# Designing a minibinder against a DUF4932 domain-containing protein

The target is a DUF4932 domain-containing protein from *Marinifilum fragile*.

Target sequence: MPGNLWIDELYKALERYSSNRSKYPTLNDFMPEIIRIQNKLSADELLSEFKSNCPKIIRTSLKQGTNNVSTSLKEIIVEYDKPMASYGISDKGKQPKMDLEWQNKERTILCIRVELEPNTKYLLDFRSVFNEDKEGFPLLESFELDFTTGE

Starting binder: MNYRRIIRQAKKIVIQVLGGEPVDLDEDEEDDEEIKEKLFKLEDEKGEERVMESIIIAVIQLLLQ

A model of the two together, with the target as the first chain:
Amino acid sequence: MPGNLWIDELYKALERYSSNRSKYPTLNDFMPEIIRIQNKLSADELLSEFKSNCPKIIRTSLKQGTNNVSTSLKEIIVEYDKPMASYGISDKGKQPKMDLEWQNKERTILCIRVELEPNTKYLLDFRSVFNEDKEGFPLLESFELDFTTGE
Amino acid sequence: MNYRRIIRQAKKIVIQVLGGEPVDLDEDEEDDEEIKEKLFKLEDEKGEERVMESIIIAVIQLLLQ
Repeated sequence: MPGNLWIDELYKALERYSSNRSKYPTLNDFMPEIIRIQNKLSADELLSEFKSNCPKIIRTSLKQGTNNVSTSLKEIIVEYDKPMASYGISDKGKQPKMDLEWQNKERTILCIRVELEPNTKYLLDFRSVFNEDKEGFPLLESFELDFTTGE
Repeated sequence: MNYRRIIRQAKKIVIQVLGGEPVDLDEDEEDDEEIKEKLFKLEDEKGEERVMESIIIAVIQLLLQ
């Protein structure tokens, strides 16, 4: 049984029916509205369930938008909130020379070994469709890790 | 329900509908990497938001019917 939300929407609809009997002389005349509300609530529940299943990047060792990053930095760590089946970075922006490897057996901690050039703006675009859990749920949005190196 | 099969079908529907590329929805020995590459190309052409919204809509439609 869904929570109280759909019951509340149904009661509001039935009150609308009771208040508009000239437009809806019988309950049968109102049934298309009841069906529409039920279908909308089902779609809303499925949408919420889909989003709740999508993995998320919950921590990075280097924050988005960081300036003056040292060229001596050799690793960037990315942590997902659940085990992943795949990872990927698109060619949307400039990437450093890099090598990627799971740091743990559960596959929640990704290590990106980098060779950074000075005075360079980089973008690591964790593209949504490349980053999926074992069921195929993608990142809901691409995660863009942008940064700029210093001298 | 088997989300893996549903999501895979949704991706193929989106490739066909938005990309205009025929895809065999019935039997599917196509490897997942080929689907990902097609979606990646489609995202660059149509926009990431539009592709993701279409995948979600397709998943919901498959789950409702």

Every structure and binding effect described here comes from a prediction model rather than an experiment.

## Arg4Gly/Met52Phe

In the binder's first helix, Arg4 touches target Glu135 and hydrogen-bonds to the backbone of Lys134. In its third, Met52 rests on target Pro138. With these edits, the predicted interaction is badly undermined, and the starting design remains the incumbent. The variant cannot be placed reliably, so contacts offer no explanation, though glycine tends to destabilize helices and phenylalanine is less adaptable than methionine.

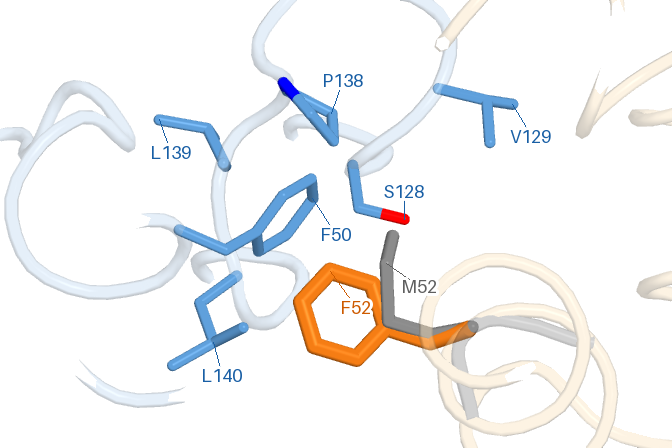
Met52Phe, overlaid on the earlier pose near target Phe50, Val129 and Pro138, with the old side chain gray, the new one orange and target residues blue. Each close-up shows one of several predicted models, with close polar atoms joined by dashes; only those that persist from model to model count as bonds in the text.

## Tyr3Gln/Ile56Val

Binder Tyr3 hydrogen-bonds to target Glu49 and leans on Phe137, while binder Ile56 meets target Phe50. Here the model expects much poorer binding, and the incumbent stays. Again the pose is uncertain. Both edits remove nonpolar surface facing a target aromatic ring, which could be the cost.

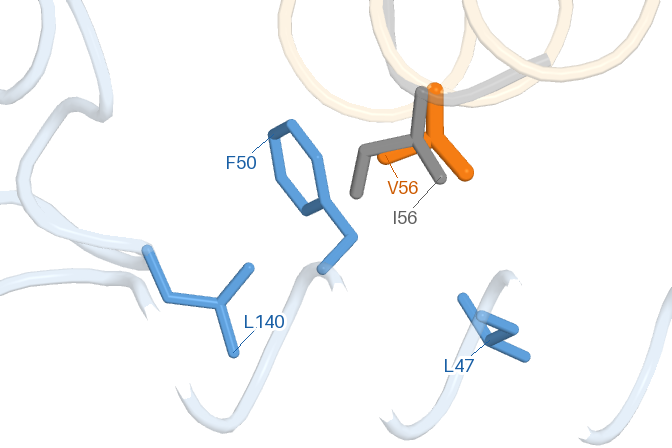
Ile56Val, overlaid on the earlier pose, with target Leu47, Phe50 and Leu140.

## Tyr3Ile/Arg4Ser

These neighbors tie the binder's first helix to target Glu49, Lys134, Glu135 and Phe137. Replacing them is likely detrimental to binding, so neither edit is kept. No dependable pose emerges, but isoleucine cannot make tyrosine's hydrogen bond, and serine has little of arginine's reach.

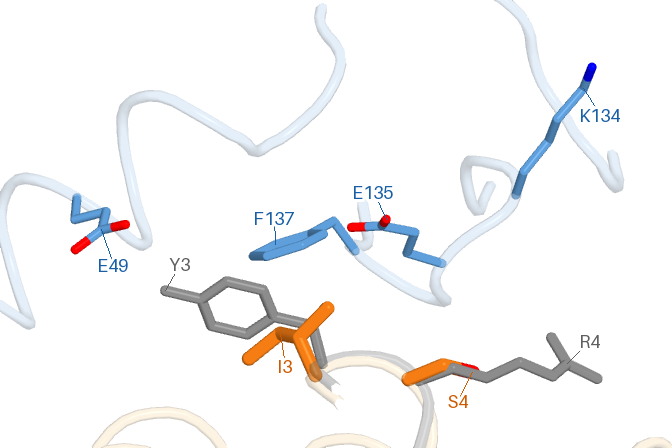
Tyr3Ile/Arg4Ser with target Glu49, Lys134, Glu135 and Phe137.

## Tyr3Phe/Met52Arg

The binder residues changed are Tyr3, against target Glu49 and Phe137, and Met52, against target Pro138. In predicted binding, this is a long step backward from the incumbent, which stands. With no trustworthy pose, I cannot say whether the missing hydroxyl or the new charge at a nonpolar contact matters more.

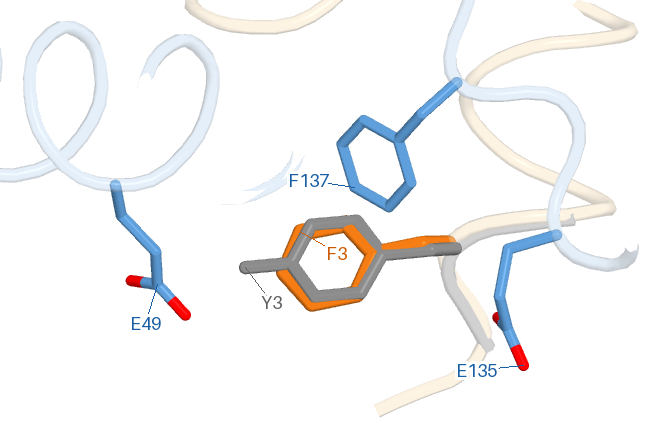
Tyr3Phe, overlaid on the earlier pose, with target Glu49, Glu135 and Phe137.

## Phe40Tyr/Arg50Leu

Phe40, in the binder's second helix, lies against target Ser90, Arg127 and Phe130; binder Arg50 has no consistent partner. There is reason to expect stronger binding from this pair, and it becomes the incumbent. Tyr40 keeps the ring's contacts and adds a hydrogen bond to target Asp91, a plausible source of the gain. Leu50 makes no lasting contact here but could contribute indirectly.

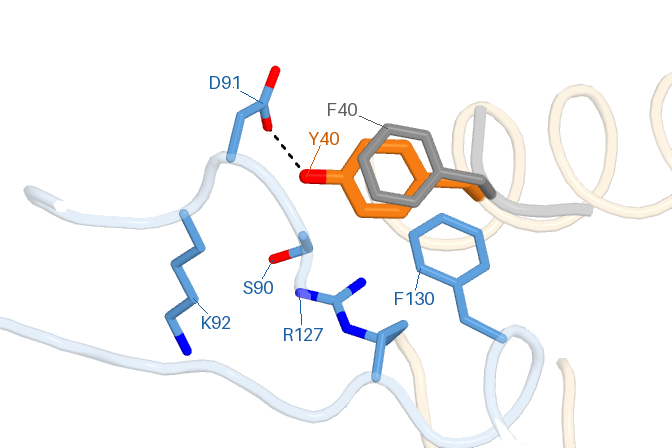
Phe40Tyr with target Ser90, Asp91, Arg127 and Phe130.

## Lys11Met/Gln61Ser

Binder Lys11 forms a salt bridge with target Glu132, whereas binder Gln61 has no regular contact. The predicted interaction is essentially undisturbed, and the incumbent is retained. Met11 only grazes Glu132, while Ser61 meets target Trp6 and Leu10. Either the salt bridge is worth little or gains elsewhere offset it.

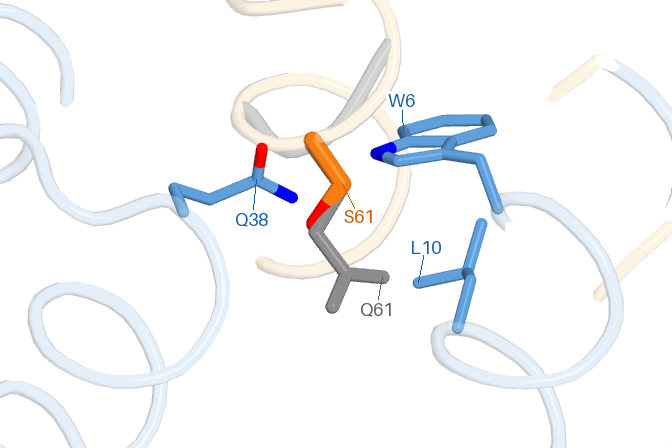
Gln61Ser, with the old binder overlaid on the new pose, near target Trp6, Leu10 and Gln38.

## Glu53Asn/Leu63Lys

In the binder's third helix, Glu53 has no settled partner and Leu63 touches target Leu46. This variant is predicted to bind better and takes over as incumbent. Asn53 hydrogen-bonds to target Tyr17 and sits against Leu27, while Lys63 keeps the Leu46 contact. Binder Glu49 also gains a salt bridge to target Arg21. A neutral amide may suit this partly nonpolar spot better than a carboxylate, though the edits are not tested separately.

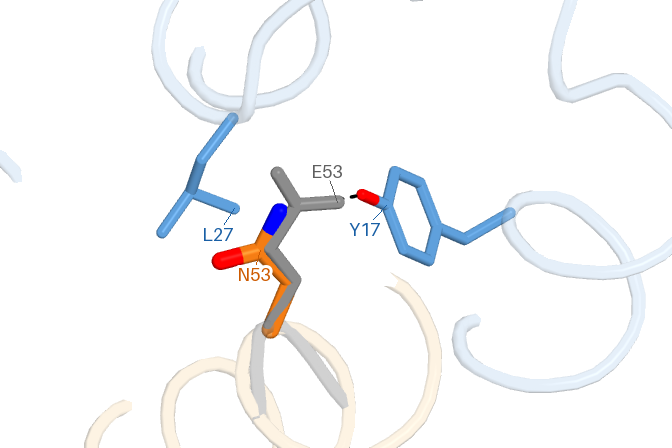
Glu53Asn, with the old binder overlaid on the new pose, beside target Tyr17 and Leu27.

## Asp44Glu/Gln61Leu

In the incumbent, binder Asp44 only brushes target Arg127, and binder Gln61 touches target Leu10. The pair is likely harmful to binding and is set aside. Yet Glu44 makes a salt bridge to Arg127, and Leu61 reaches target Trp6, Leu10, Ile34 and Gln38. Binder Glu48 now approaches the like-charged target Glu144, but the contacts do not convincingly explain the loss.

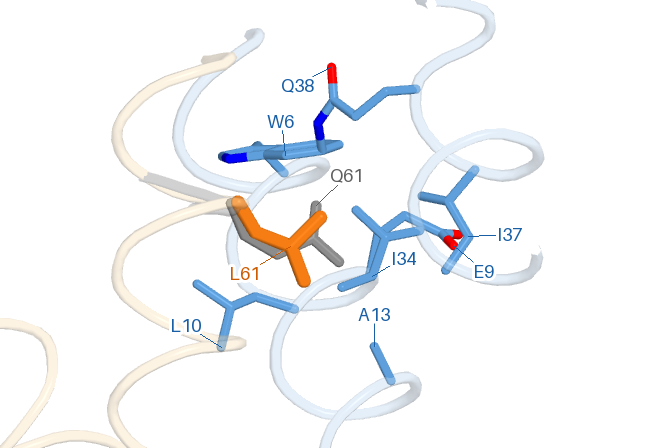
Gln61Leu with target Trp6, Leu10, Ile34 and Gln38.

## Tyr40Arg/Gln65Leu

Binder Tyr40 engages target Ser90, Asp91, Arg127 and Phe130, and the terminal Gln65 touches target Trp6. For predicted binding, this is a major setback, leaving the incumbent in place. Leu65 still meets Trp6, but Arg40 retains only Phe130, and binder Lys36 loses its salt bridge to target Glu132. Arginine probably substitutes poorly for a ring here, especially beside the positive Arg127.

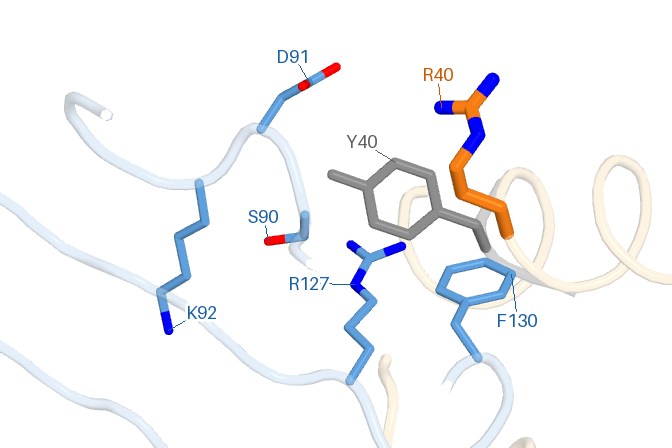
Tyr40Arg with target Ser90, Asp91, Arg127 and Phe130.

## Glu43Leu/Lys63Glu

Binder Glu43 pairs with target Arg127 and touches Val129; binder Lys63 lies on target Leu46. We should expect far weaker binding, so both edits are dropped. Glu63 keeps the Leu46 contact. Leu43 touches target Arg127, Val129 and Phe130 but cannot form the salt bridge, and binder Lys36 loses its bonds to target Ser86 and Glu132. These polar losses may outweigh the added packing.

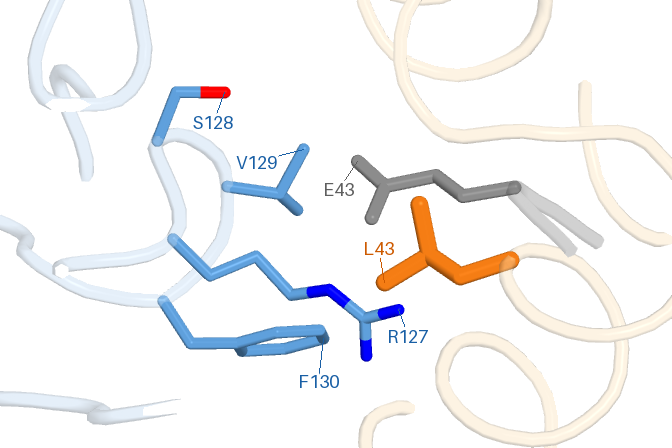
Glu43Leu with target Arg127, Val129 and Phe130.

## Glu43Phe/Leu62Ile

This variant changes binder Glu43, the partner of target Arg127 and Val129, along with Leu62, which touches target Leu10. As a result, the modelled interaction is severely weakened, and the incumbent holds. Phe43 stays against both residues without the salt bridge, Ile62 shifts to target Trp6, and binder Lys36 lets go of target Ser86. Position 43 seems ill-suited to hydrophobic side chains.

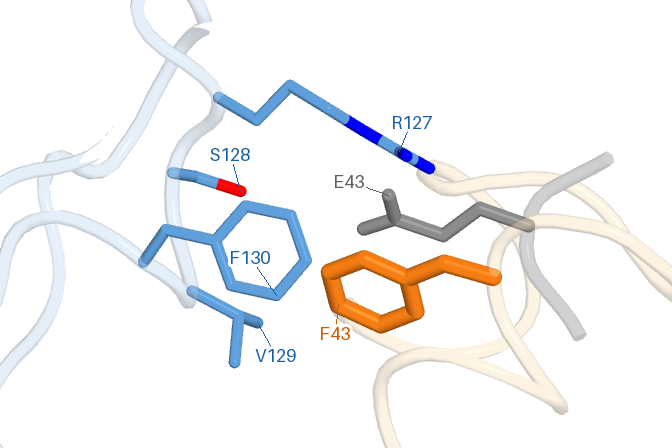
Glu43Phe with target Arg127, Val129 and Phe130.

## Met52Leu/Asn53His/Ala58Val/Leu64Ala

Along the binder's third helix, Met52 touches target Pro138, Asn53 meets Tyr17 and Leu27, Ala58 meets Leu10, and Leu64 covers Ser42, Ala43 and Leu46. The prediction is poorer binding, and nothing is carried forward. Leu52 and Val58 broaden their contacts, and His53 preserves those of asparagine. Ala64 trades leucine's contacts for target Gln38 and a backbone hydrogen bond to target Lys40. Lost packing there might contribute, but no single edit can be blamed.

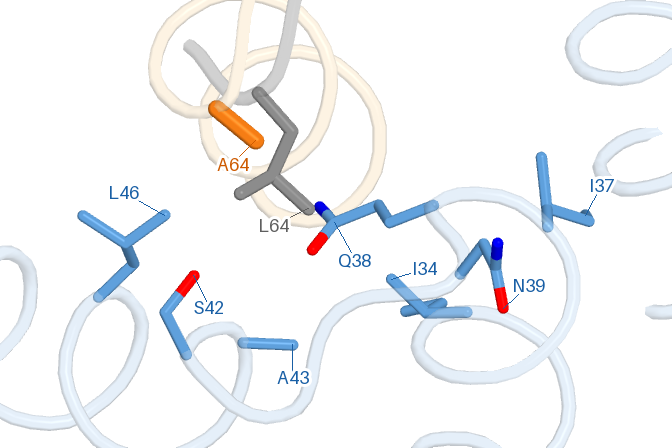
Leu64Ala with target Gln38, Ser42, Ala43 and Leu46.

## Ile7Leu/Glu43Asp

Binder Ile7 rests on target Gly136 and Phe137, while binder Glu43 engages target Arg127 and Val129. These edits are likely unfavorable for binding, and the incumbent is unchanged. Both new residues keep those contacts, including the salt bridge, but binder Lys36 again loses target Ser86. The shorter aspartate may shift the second helix, suggesting that charge alone is insufficient, although Leu7 could also be responsible.

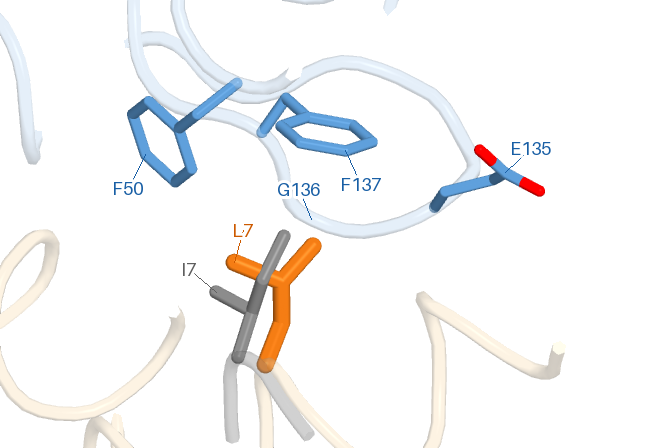
Ile7Leu with target Phe50, Gly136 and Phe137.

## Gln9Met/Asp44Glu/Gln61Leu/Leu64Thr

Binder Gln9 has no persistent contact, Asp44 skims target Arg127, Gln61 touches target Leu10, and Leu64 covers target Ser42, Ala43 and Leu46. In predicted binding, this is an improvement, and it becomes the incumbent.

Glu44 bridges to Arg127, and Leu61 settles among target Leu10, Ile34, Ile37 and Gln38. Thr64 keeps Leu46, hydrogen-bonds to Gln38 and makes a backbone hydrogen bond to target Lys40. Met9 remains unengaged. Since Asp44Glu/Gln61Leu alone fared worse, the difference lies with Gln9Met, Leu64Thr or both; threonine's polar contacts make it the likelier contributor.

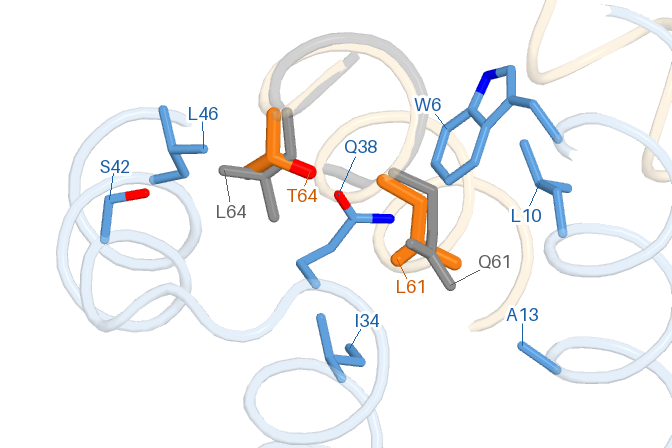
Gln61Leu/Leu64Thr with target Leu10, Ile34, Gln38 and Leu46.

## Leu50Val/Ile57Gln/Leu62Ala/Gln65His

Binder Leu50 now touches target Tyr17, Ser18 and Arg21, and Ile57 nestles among target Leu14, Tyr17, Leu27, Phe30 and Ile34. Binder Leu62 meets target Leu10, and Gln65 hydrogen-bonds to Trp6. There are grounds to expect much weaker binding, so the incumbent stays. None of the replacements holds a stable contact, and the first helix loses target Tyr11. Putting a polar glutamine into the hydrophobic pocket is my main suspect, though its effect is not isolated.

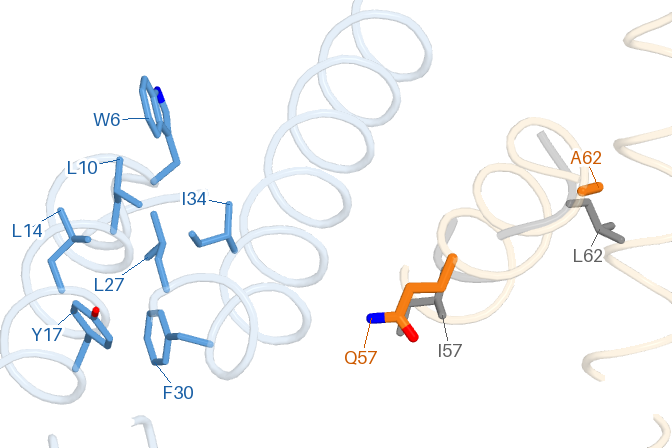
Ile57Gln/Leu62Ala with target Leu10, Leu14, Tyr17, Leu27, Phe30 and Ile34.

## Glu44Gln/Ile57Tyr

Binder Glu44 pairs with target Arg127, and binder Ile57 occupies the pocket around target Leu14 and Phe30. These edits sharply undercut the predicted interaction and are discarded. Gln44 loses the salt bridge and only glances off target Asp91. Tyr57 stays in the pocket but exchanges target Tyr17 for Ala13, while binder Ile60 loses target Met31. The ring may be too bulky, and the lost charge may add to the cost.

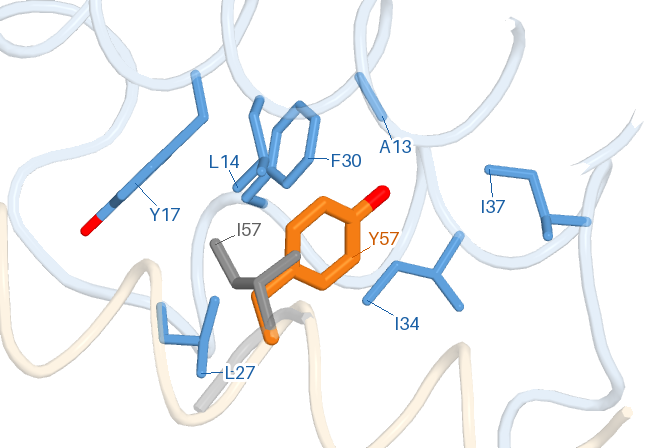
Ile57Tyr with target Ala13, Leu14, Tyr17, Leu27, Phe30 and Ile34.

## Arg4Leu/Glu37Arg

Binder Arg4 now touches only target Glu135, and binder Glu37 has marginal contact with target Phe130. This variant is predicted to bind about the same, so the incumbent is kept. Leu4 still meets Glu135 and adds a hydrogen bond between their backbones, while Arg37 finds no regular partner. Neither original charge seems essential.

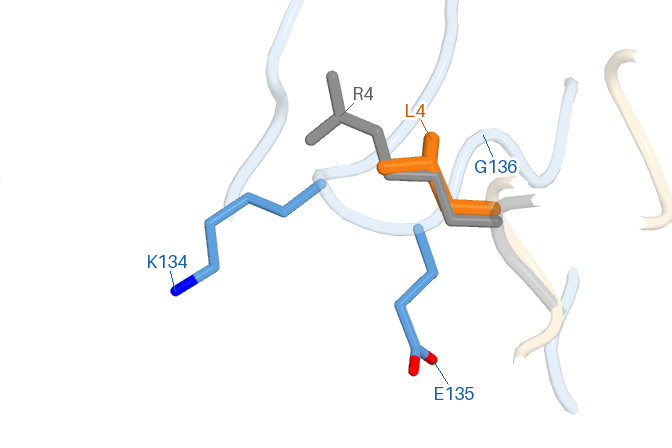
Arg4Leu with target Lys134, Glu135 and Gly136.

## What this target favors

The best design carries Gln9Met/Phe40Tyr/Asp44Glu/Arg50Leu/Glu53Asn/Gln61Leu/Leu63Lys/Leu64Thr. It is predicted to bind far better than the start, with a confidently modelled interface.

Final binder: MNYRRIIRMAKKIVIQVLGGEPVDLDEDEEDDEEIKEKLYKLEEEKGEELVMNSIIIAVILLKTQ

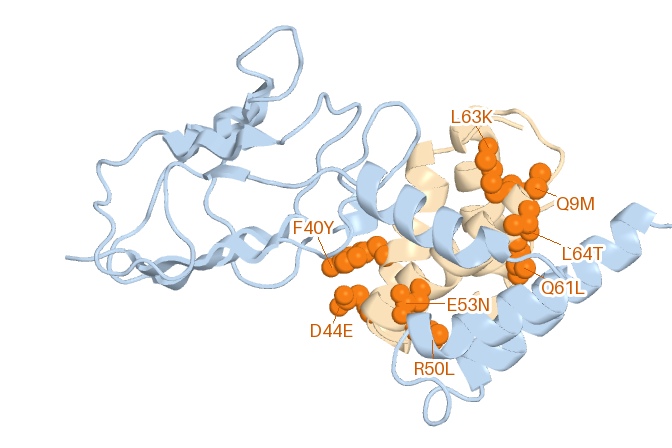
The final complex, with the target pale blue, the binder pale orange and side chains that differ from the start as orange spheres.

Because edits came in groups, each positional preference is an inference. The predictions favor an aliphatic face on the binder's third helix: Ile57 in the pocket around target Leu14 and Phe30, Ile56 and Val59 against target Phe50, Ile60 against Leu46 and Leu47, and Leu61 and Leu62 by Leu10. Small, neutral hydrogen-bonding side chains suit its edges, with Asn53 at target Tyr17 and Thr64 at target Gln38. Leu61 pays off only in the combination that includes Thr64.

Around target Arg127, the predictions favor binder glutamates at 43, 44 and 48, together with Tyr40, which offers both a ring and a hydroxyl for target Asp91. Binder Lys36 should keep its links to target Ser86 and Glu132. In the first helix, Tyr3 and Ile7 are best left against target Phe137, as is the third helix's Met52 against Pro138, whereas binder positions 4, 11 and 37 look more tolerant.

The predictions argue against glutamine or tyrosine at binder position 57, arginine at 40, and hydrophobic or shortened side chains at 43. They also caution against equating extra contacts with better binding, since several variants gain local packing while losing polar links nearby.